The target is the sulfur reduction protein DsrE from Euzebya.

Target sequence: MRTTVLLSAGDCWPLHLSALLSQKGEEVTVVLLDRGADLARPAHPSNDRVATALAAGAAVLVDTDALRRRGIPPTAVADGIKPTDIPSVGDLLVDATDKAVWL

Starting minibinder: MKVVLEIEYPVVDENGNVIFKTVTFYAEDYESVEDAKKDVADVIRLMLETVEFADDEKAILKHLGLSN

This is the structural model for those sequences.
Amino acid sequence: MRTTVLLSAGDCWPLHLSALLSQKGEEVTVVLLDRGADLARPAHPSNDRVATALAAGAAVLVDTDALRRRGIPPTAVADGIKPTDIPSVGDLLVDATDKAVWL
Amino acid sequence: MKVVLEIEYPVVDENGNVIFKTVTFYAEDYESVEDAKKDVADVIRLMLETVEFADDEKAILKHLGLSN
Repeated sequence: MRTTVLLSAGDCWPLHLSALLSQKGEEVTVVLLDRGADLARPAHPSNDRVATALAAGAAVLVDTDALRRRGIPPTAVADGIKPTDIPSVGDLLVDATDKAVWL
Repeated sequence: MKVVLEIEYPVVDENGNVIFKTVTFYAEDYESVEDAKKDVADVIRLMLETVEFADDEKAILKHLGLSN
């Protein structure tokens, strides 16, 4: 099952959820939106939670417009997190997602 | 009738309880997949500005069947 988790509130606990889903065998993509873009900073206190989700096999994407609005340079994004944008998230949700949850 | 996409999201109701709502995109509403994708993107932008998402980890994990 292909599951997309949209994260916009900036809390890190949904990264744990994403790791659990991936460990259960789901194909998980996490999309960091709005305030969730703060989780993309390598110095953020939750950076180990991002690394855990990646190690469990989840993909982690971040909206580059959210990075820009929050003053995060693209070069300051944690390793393993890939850039995206809202139109590409629309493509992902329609083309490659069986279940979507927004937290 | 035919569903392209459902997005589940948690909100707090007037009683303080976490409930899940769903925004659903129906294939019948679009002339093409490309139109559906554009609308999904537009709805996401709108929801980022208008929806206050609940942050109750325990209630959300229970809803998703991931709590003991």

All structures and effects described here are model predictions, untested by experiment.

The first mutant puts tryptophan in place of Met47, on the binder's first helix. Computed binding is about the same as for the starting design, which remains the reference. Both side chains lie against the target's Trp102, and the larger ring finds no additional partner.

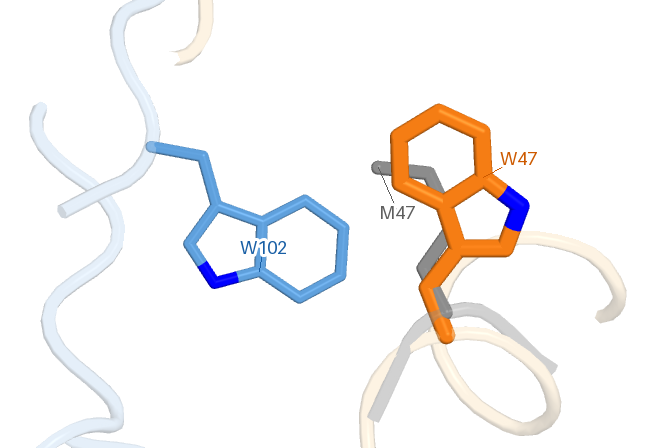
Tryptophan (orange) in place of Met47 (gray), with the target's Trp102 (blue). Only one of the repeated predictions is pictured each time, with dashes for its possible hydrogen bonds; some don't hold up in repeat predictions, and the text doesn't count them.

With phenylalanine in place of Tyr9 on the first strand and serine in place of Phe53 in a loop, the modelled interaction holds level. Phe9 engages the target's Trp102 more fully, while Ser53 trades packing against that residue for a hydrogen bond to its backbone and contact with neighboring Leu103. Gains and losses may cancel, and neither mutation is kept.

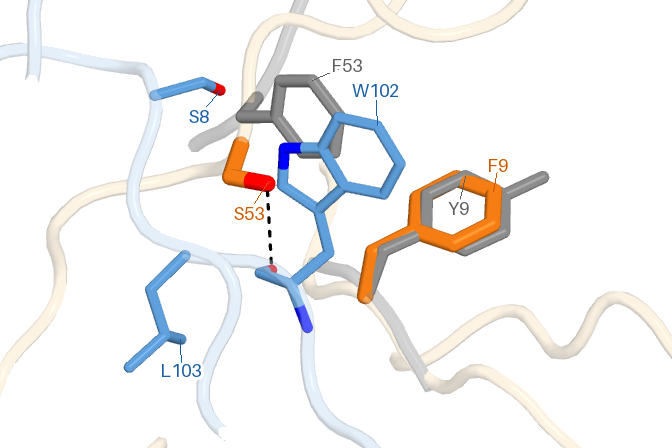
Serine at 53 and phenylalanine at 9, with target Ser8, Trp102 and Leu103.

Glutamine in place of Arg45 on the first helix, plus leucine in place of Phe53, leaves expected affinity essentially unchanged. Gln45 loses most of arginine's contact with target Ile86, while Leu53 reaches target Leu103 as well as Trp102. The reference stands, but position 53 apparently need not be aromatic.

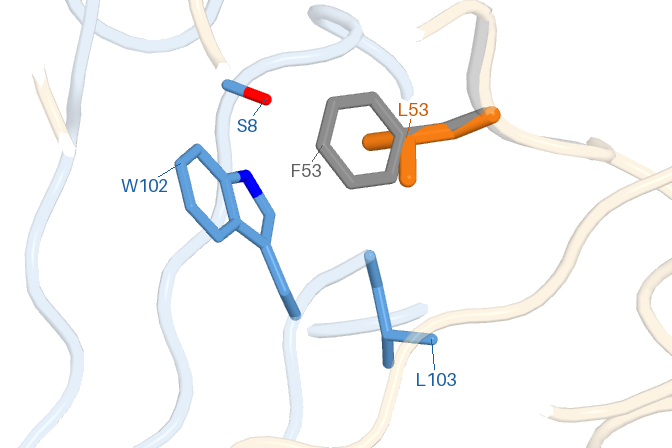
Leucine at 53, with target Ser8, Trp102 and Leu103.

Next come proline in place of Glu57 on the second helix and isoleucine in place of Ser67 in the tail. The modelled interaction gets stronger, and this mutant becomes the reference. Proline rests against target Trp13, as glutamate did, and the binder's Asp55 gains a hydrogen bond to that tryptophan. Position 67 has no lasting target contact either way. Rigid proline may steady the start of the helix, although the two mutations' effects cannot be separated.

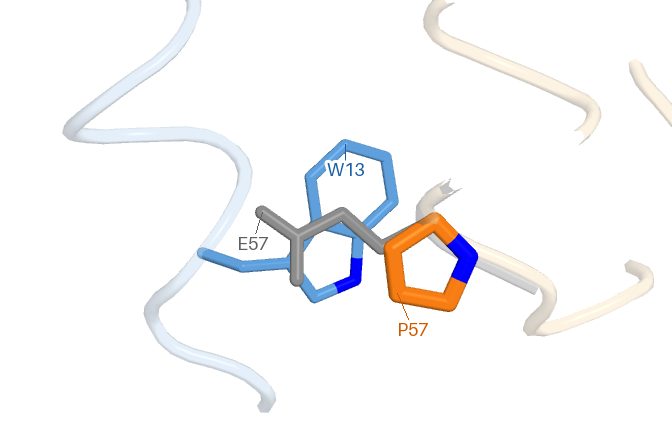
Proline at 57, with target Trp13.

Phenylalanine in place of both Leu61, on the second helix, and Leu66, just beyond it, makes little difference to computed binding. Phe61 covers target Trp13, His16 and Leu17, where leucine only grazed Leu17. Phe66 adds target Leu20 to existing contacts with Leu17, Leu21 and Lys24. The broader coverage brings no evident benefit, so both leucines stay.

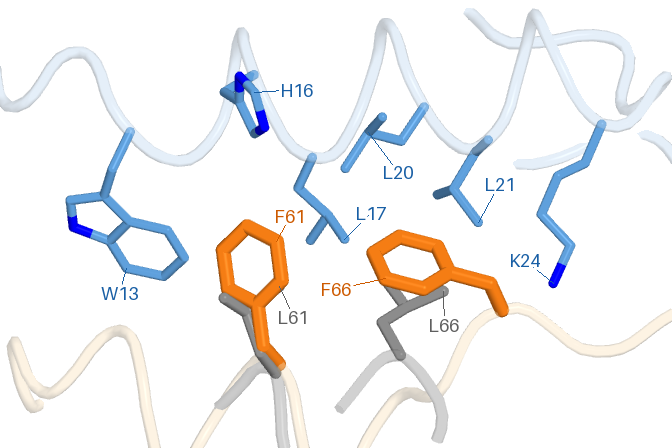
Phenylalanines at 61 and 66, with the old binder overlaid on the new pose and target Trp13, His16, Leu17, Leu20, Leu21 and Lys24.

Methionine in place of Phe20 on the second strand, with isoleucine in place of Val40 on the first helix, is expected to leave affinity much as it is. Met20 just brushes target Val101. Ile40 only skims target Gly90, Leu93 and Val94, whereas valine sat snugly against the first two. Neither is carried forward.

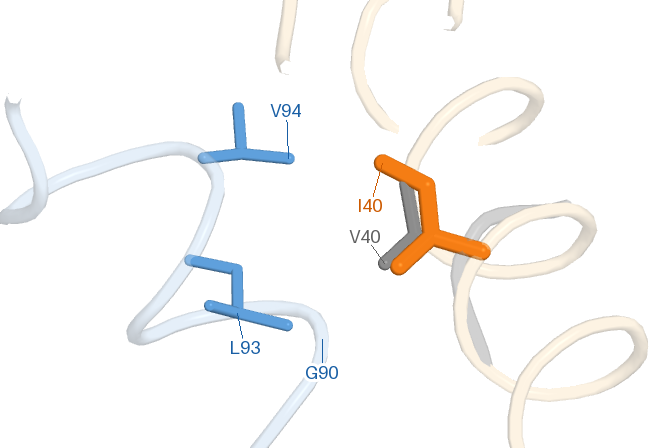
Isoleucine at 40, with target Gly90, Leu93 and Val94.

With tryptophan in place of Ile7 on the first strand and leucine in place of Met47, computed binding goes down sharply. Leu47 keeps its contact with target Trp102, and Trp7 adds target Leu93 to Ala100 and Trp102. However, the binder's Glu8 loses its backbone hydrogen bond to target Ala100, and its Pro10 leaves target Leu103. The bulky ring plausibly disturbs the pairing between binder and target strands.

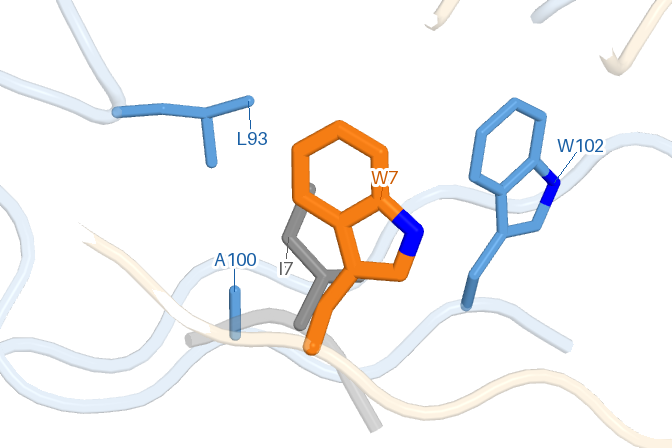
Tryptophan at 7, with target Leu93, Ala100 and Trp102.

Asparagine in place of Val40 and glycine in place of Ile44, a helical turn apart, make the modelled interaction far weaker. The original side chains cover target Gly90, Leu93, Ile86 and Trp102, but the mutant cannot be placed reliably. Losing hydrophobic surface is a likely cause, and flexible glycine may also unsettle the helix.

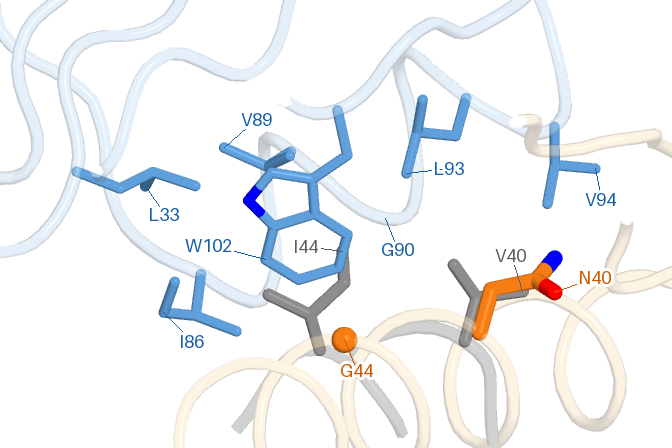
Asparagine at 40 and glycine at 44, with target Leu33, Ile86, Val89, Gly90, Leu93, Val94 and Trp102.

On the second helix, leucine in place of Pro57 together with phenylalanine in place of Leu64 is expected to reduce affinity. Leu57 still meets target Trp13, and Phe64 reaches target Val101 in addition to Leu17. Yet the binder's Asp55 loses its hydrogen bond to Trp13, and its Leu66 slips off target Leu21, losses that may outweigh the new contact.

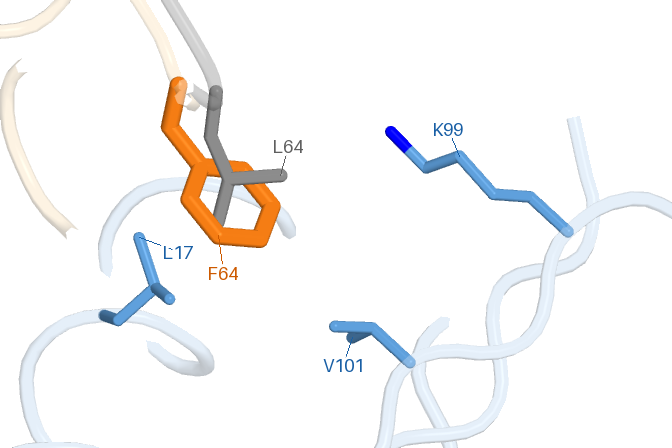
Phenylalanine at 64, with target Leu17, Lys99 and Val101.

The first helix now takes histidine in place of Lys37 and tryptophan in place of Ala41, and computed binding drops steeply. Lysine's salt bridge to target Asp95 gives way to hydrogen bonds with Asp91 and Asp95. Trp41 spreads from target Ile86 to Pro87 and Gly90, hydrogen bonding to the proline's backbone, while the binder's Val40 loses touch with Gly90. Lost charge, crowding or both could be responsible.

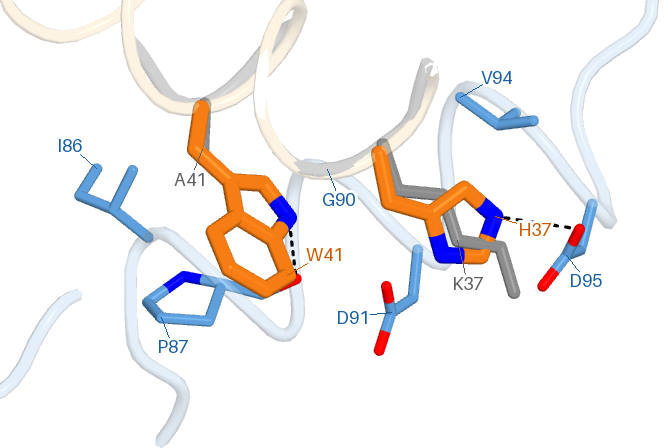
Histidine at 37 and tryptophan at 41, with target Ile86, Pro87, Gly90, Asp91, Val94 and Asp95.

Phenylalanine in place of Val40, paired with leucine in place of Pro57, is expected to reduce affinity greatly. No dependable bound structure emerges, so the new contacts are unknown. A ring may be too large for valine's spot against target Gly90 and Leu93, though removing the proline could contribute too.

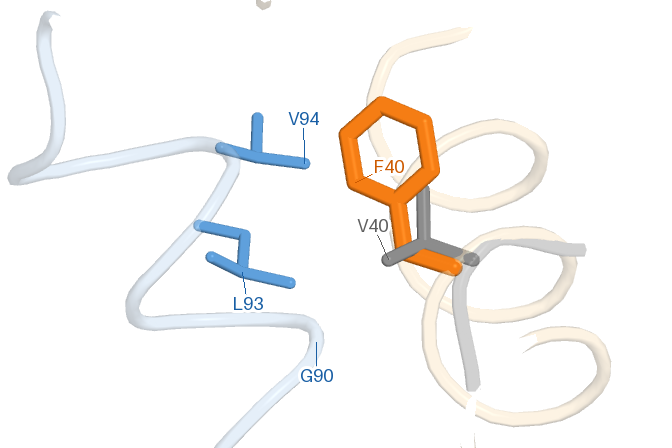
Phenylalanine at 40, with target Gly90, Leu93 and Val94.

With leucine in place of Pro10 on the first strand and tryptophan in place of Met47, the modelled interaction gets much weaker. Leu10 gives up proline's contact with target Leu103 and only grazes Trp102, which the binder's Trp47 still meets. Since Trp47 alone was neutral in the starting design, suspicion falls on the change at 10.

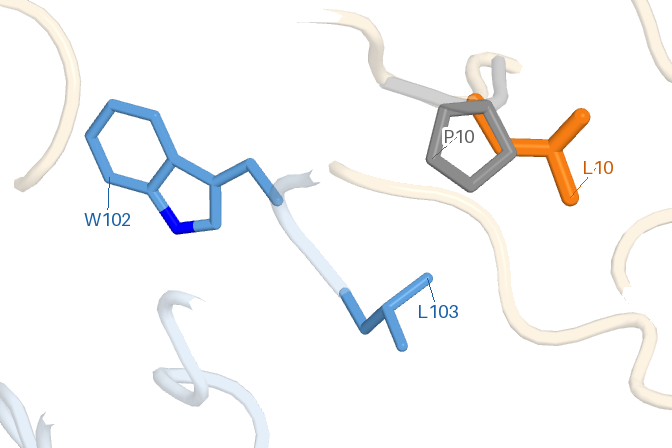
Leucine at 10, with target Trp102 and Leu103.

Alanine in place of Leu5 on the first strand, along with methionine in place of Leu61, is expected to enhance affinity, and both enter the reference. Ala5 still touches target Leu93, while Met61 lightly brushes target Leu17 and Leu20. The binder's Ile7, Lys37 and Ile44 gain target Leu93, Gly90 and Val89, respectively, although its Val4 loses target Val94 and Ile7 loses target Ala100. A smaller residue at 5 may let its neighbors settle closer, but it is not tested alone.

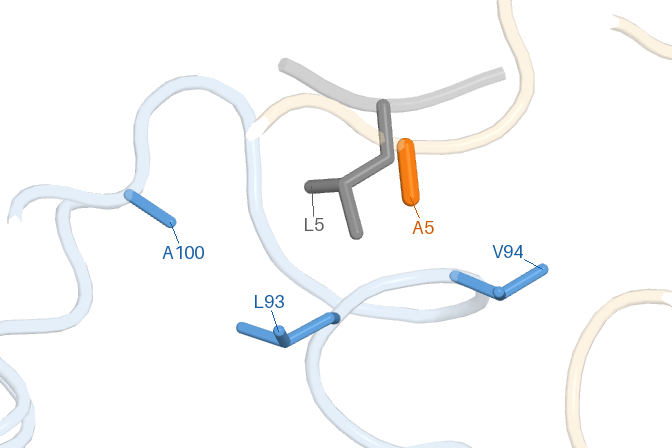
Alanine at 5, with target Leu93, Val94 and Ala100.

When the first helix carries methionine in place of Val33 and glutamate in place of Ile44, computed binding plunges. Position 33 loses only a glancing contact with target Val94, but position 44 loses target Ile86, Val89 and Trp102, and the whole binder shifts. The cost of burying a charge in this hydrophobic patch is a likely explanation.

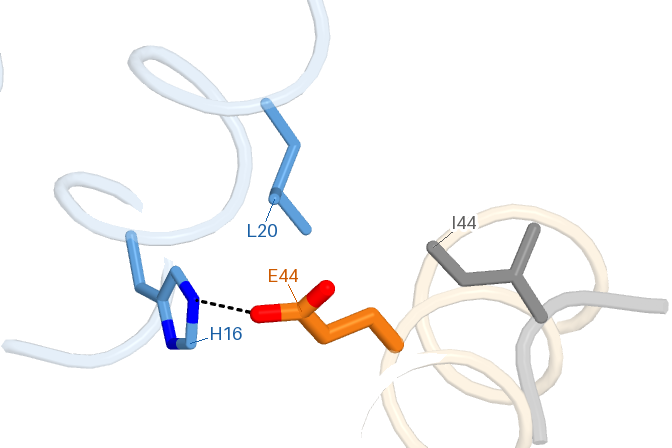
Glutamate at 44, with the old binder overlaid on the new pose and target His16 and Leu20.

Valine in place of Ala5 and tryptophan in place of Arg45 weaken the modelled interaction. Trp45 lies against target Ile86, as arginine did, and Val5 touches target Val94 as well as Leu93. The binder's Ile7 and Lys37 surrender their recently gained contacts, while some older strand contacts return. This fits a preference for a small residue at 5, without ruling out a cost from Trp45.

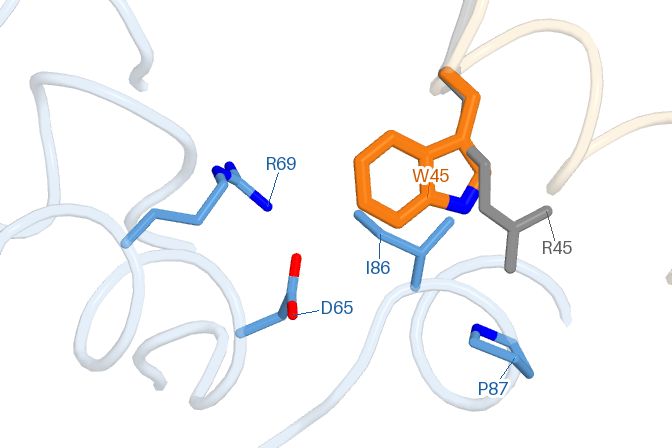
Tryptophan at 45, with target Asp65, Arg69, Ile86 and Pro87.

With serine in place of Ala41 and glutamate in place of Pro57, computed binding goes down. The positions keep their respective target partners, Ile86 and Trp13, so the contacts do not explain the decline.

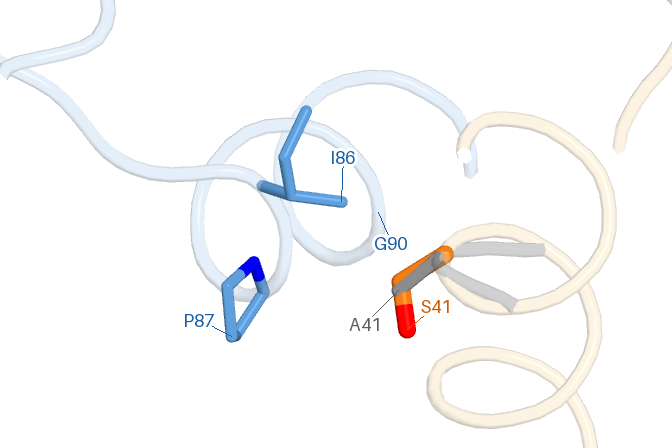
Serine at 41, with target Ile86, Pro87 and Gly90.

Tryptophan in place of Ala41, this time alone, is expected to reduce affinity severely. The ring adds target Pro87 to Ile86, but the binder's Ala5, Val40 and Ile44 lose target Leu93, Gly90 and Val89, respectively. It seems to act as a wedge where alanine allows a close approach.

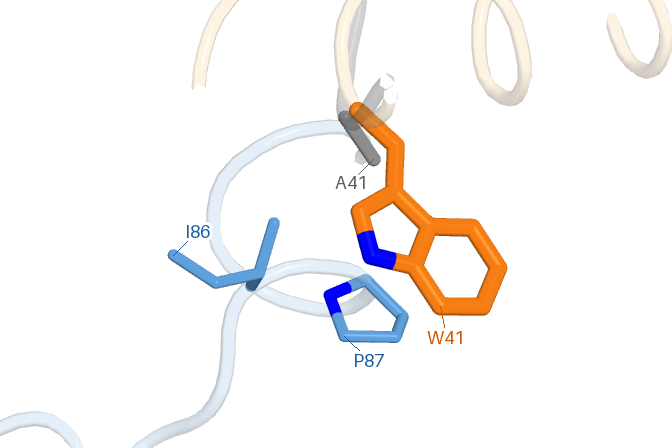
Tryptophan at 41, with target Ile86 and Pro87.

With threonine in place of Ile60 on the second helix, computed binding goes up, making this mutant the reference. Threonine keeps isoleucine's contacts with target Trp13 and Leu103 and adds Leu17. No new hydrogen bond appears, so the benefit may come from the fit of a smaller branched side chain.

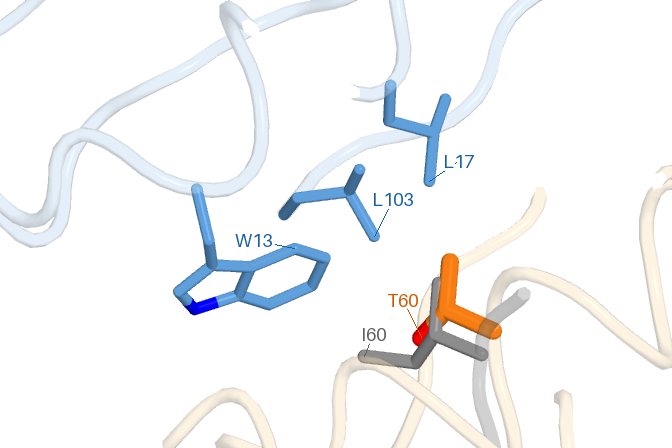
Threonine at 60, with target Trp13, Leu17 and Leu103.

The best design overall carries Ala5, Pro57, Thr60, Met61 and Ile67, and its modelled interaction is far stronger than that of the starting design.

Final sequence: MKVVAEIEYPVVDENGNVIFKTVTFYAEDYESVEDAKKDVADVIRLMLETVEFADDPKATMKHLGLIN

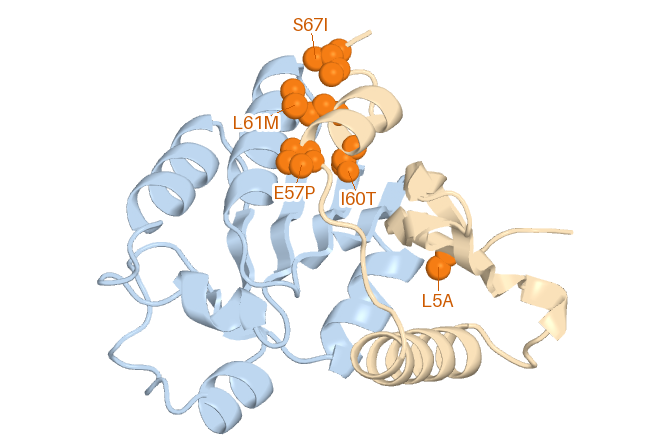
The final complex, with the target in pale blue, the binder in pale orange and side chains that differ from the start as orange spheres.

Against this target, the predictions favor a binder whose first strand pairs, through the backbone of Glu8, with target Ala100 and Trp102. Compact hydrophobic residues suit that strand: alanine at 5, isoleucine at 7 and proline at 10. On the first helix, they favor aliphatic Val40 and Ile44 against the hydrophobic patch around target Ile86, Leu93 and Trp102, a small alanine at 41, and positively charged Lys37 opposite target Asp95. Near target Trp13 and Leu17, the preferred combination is proline at 57, threonine at 60 and a hydrogen bond from Asp55.

Binder positions 47, 53, 61 and 66 appear more forgiving, though enlarging side chains at 47, 61 and 66 brings no predicted gain. The changes to avoid are tryptophan at 41 and, judging from paired mutations, large rings at 7 or 40, polar residues at 40 or 44, glycine at 44, and loss of the proline at 10 or 57. Overall, the predictions favor a close fit over added bulk.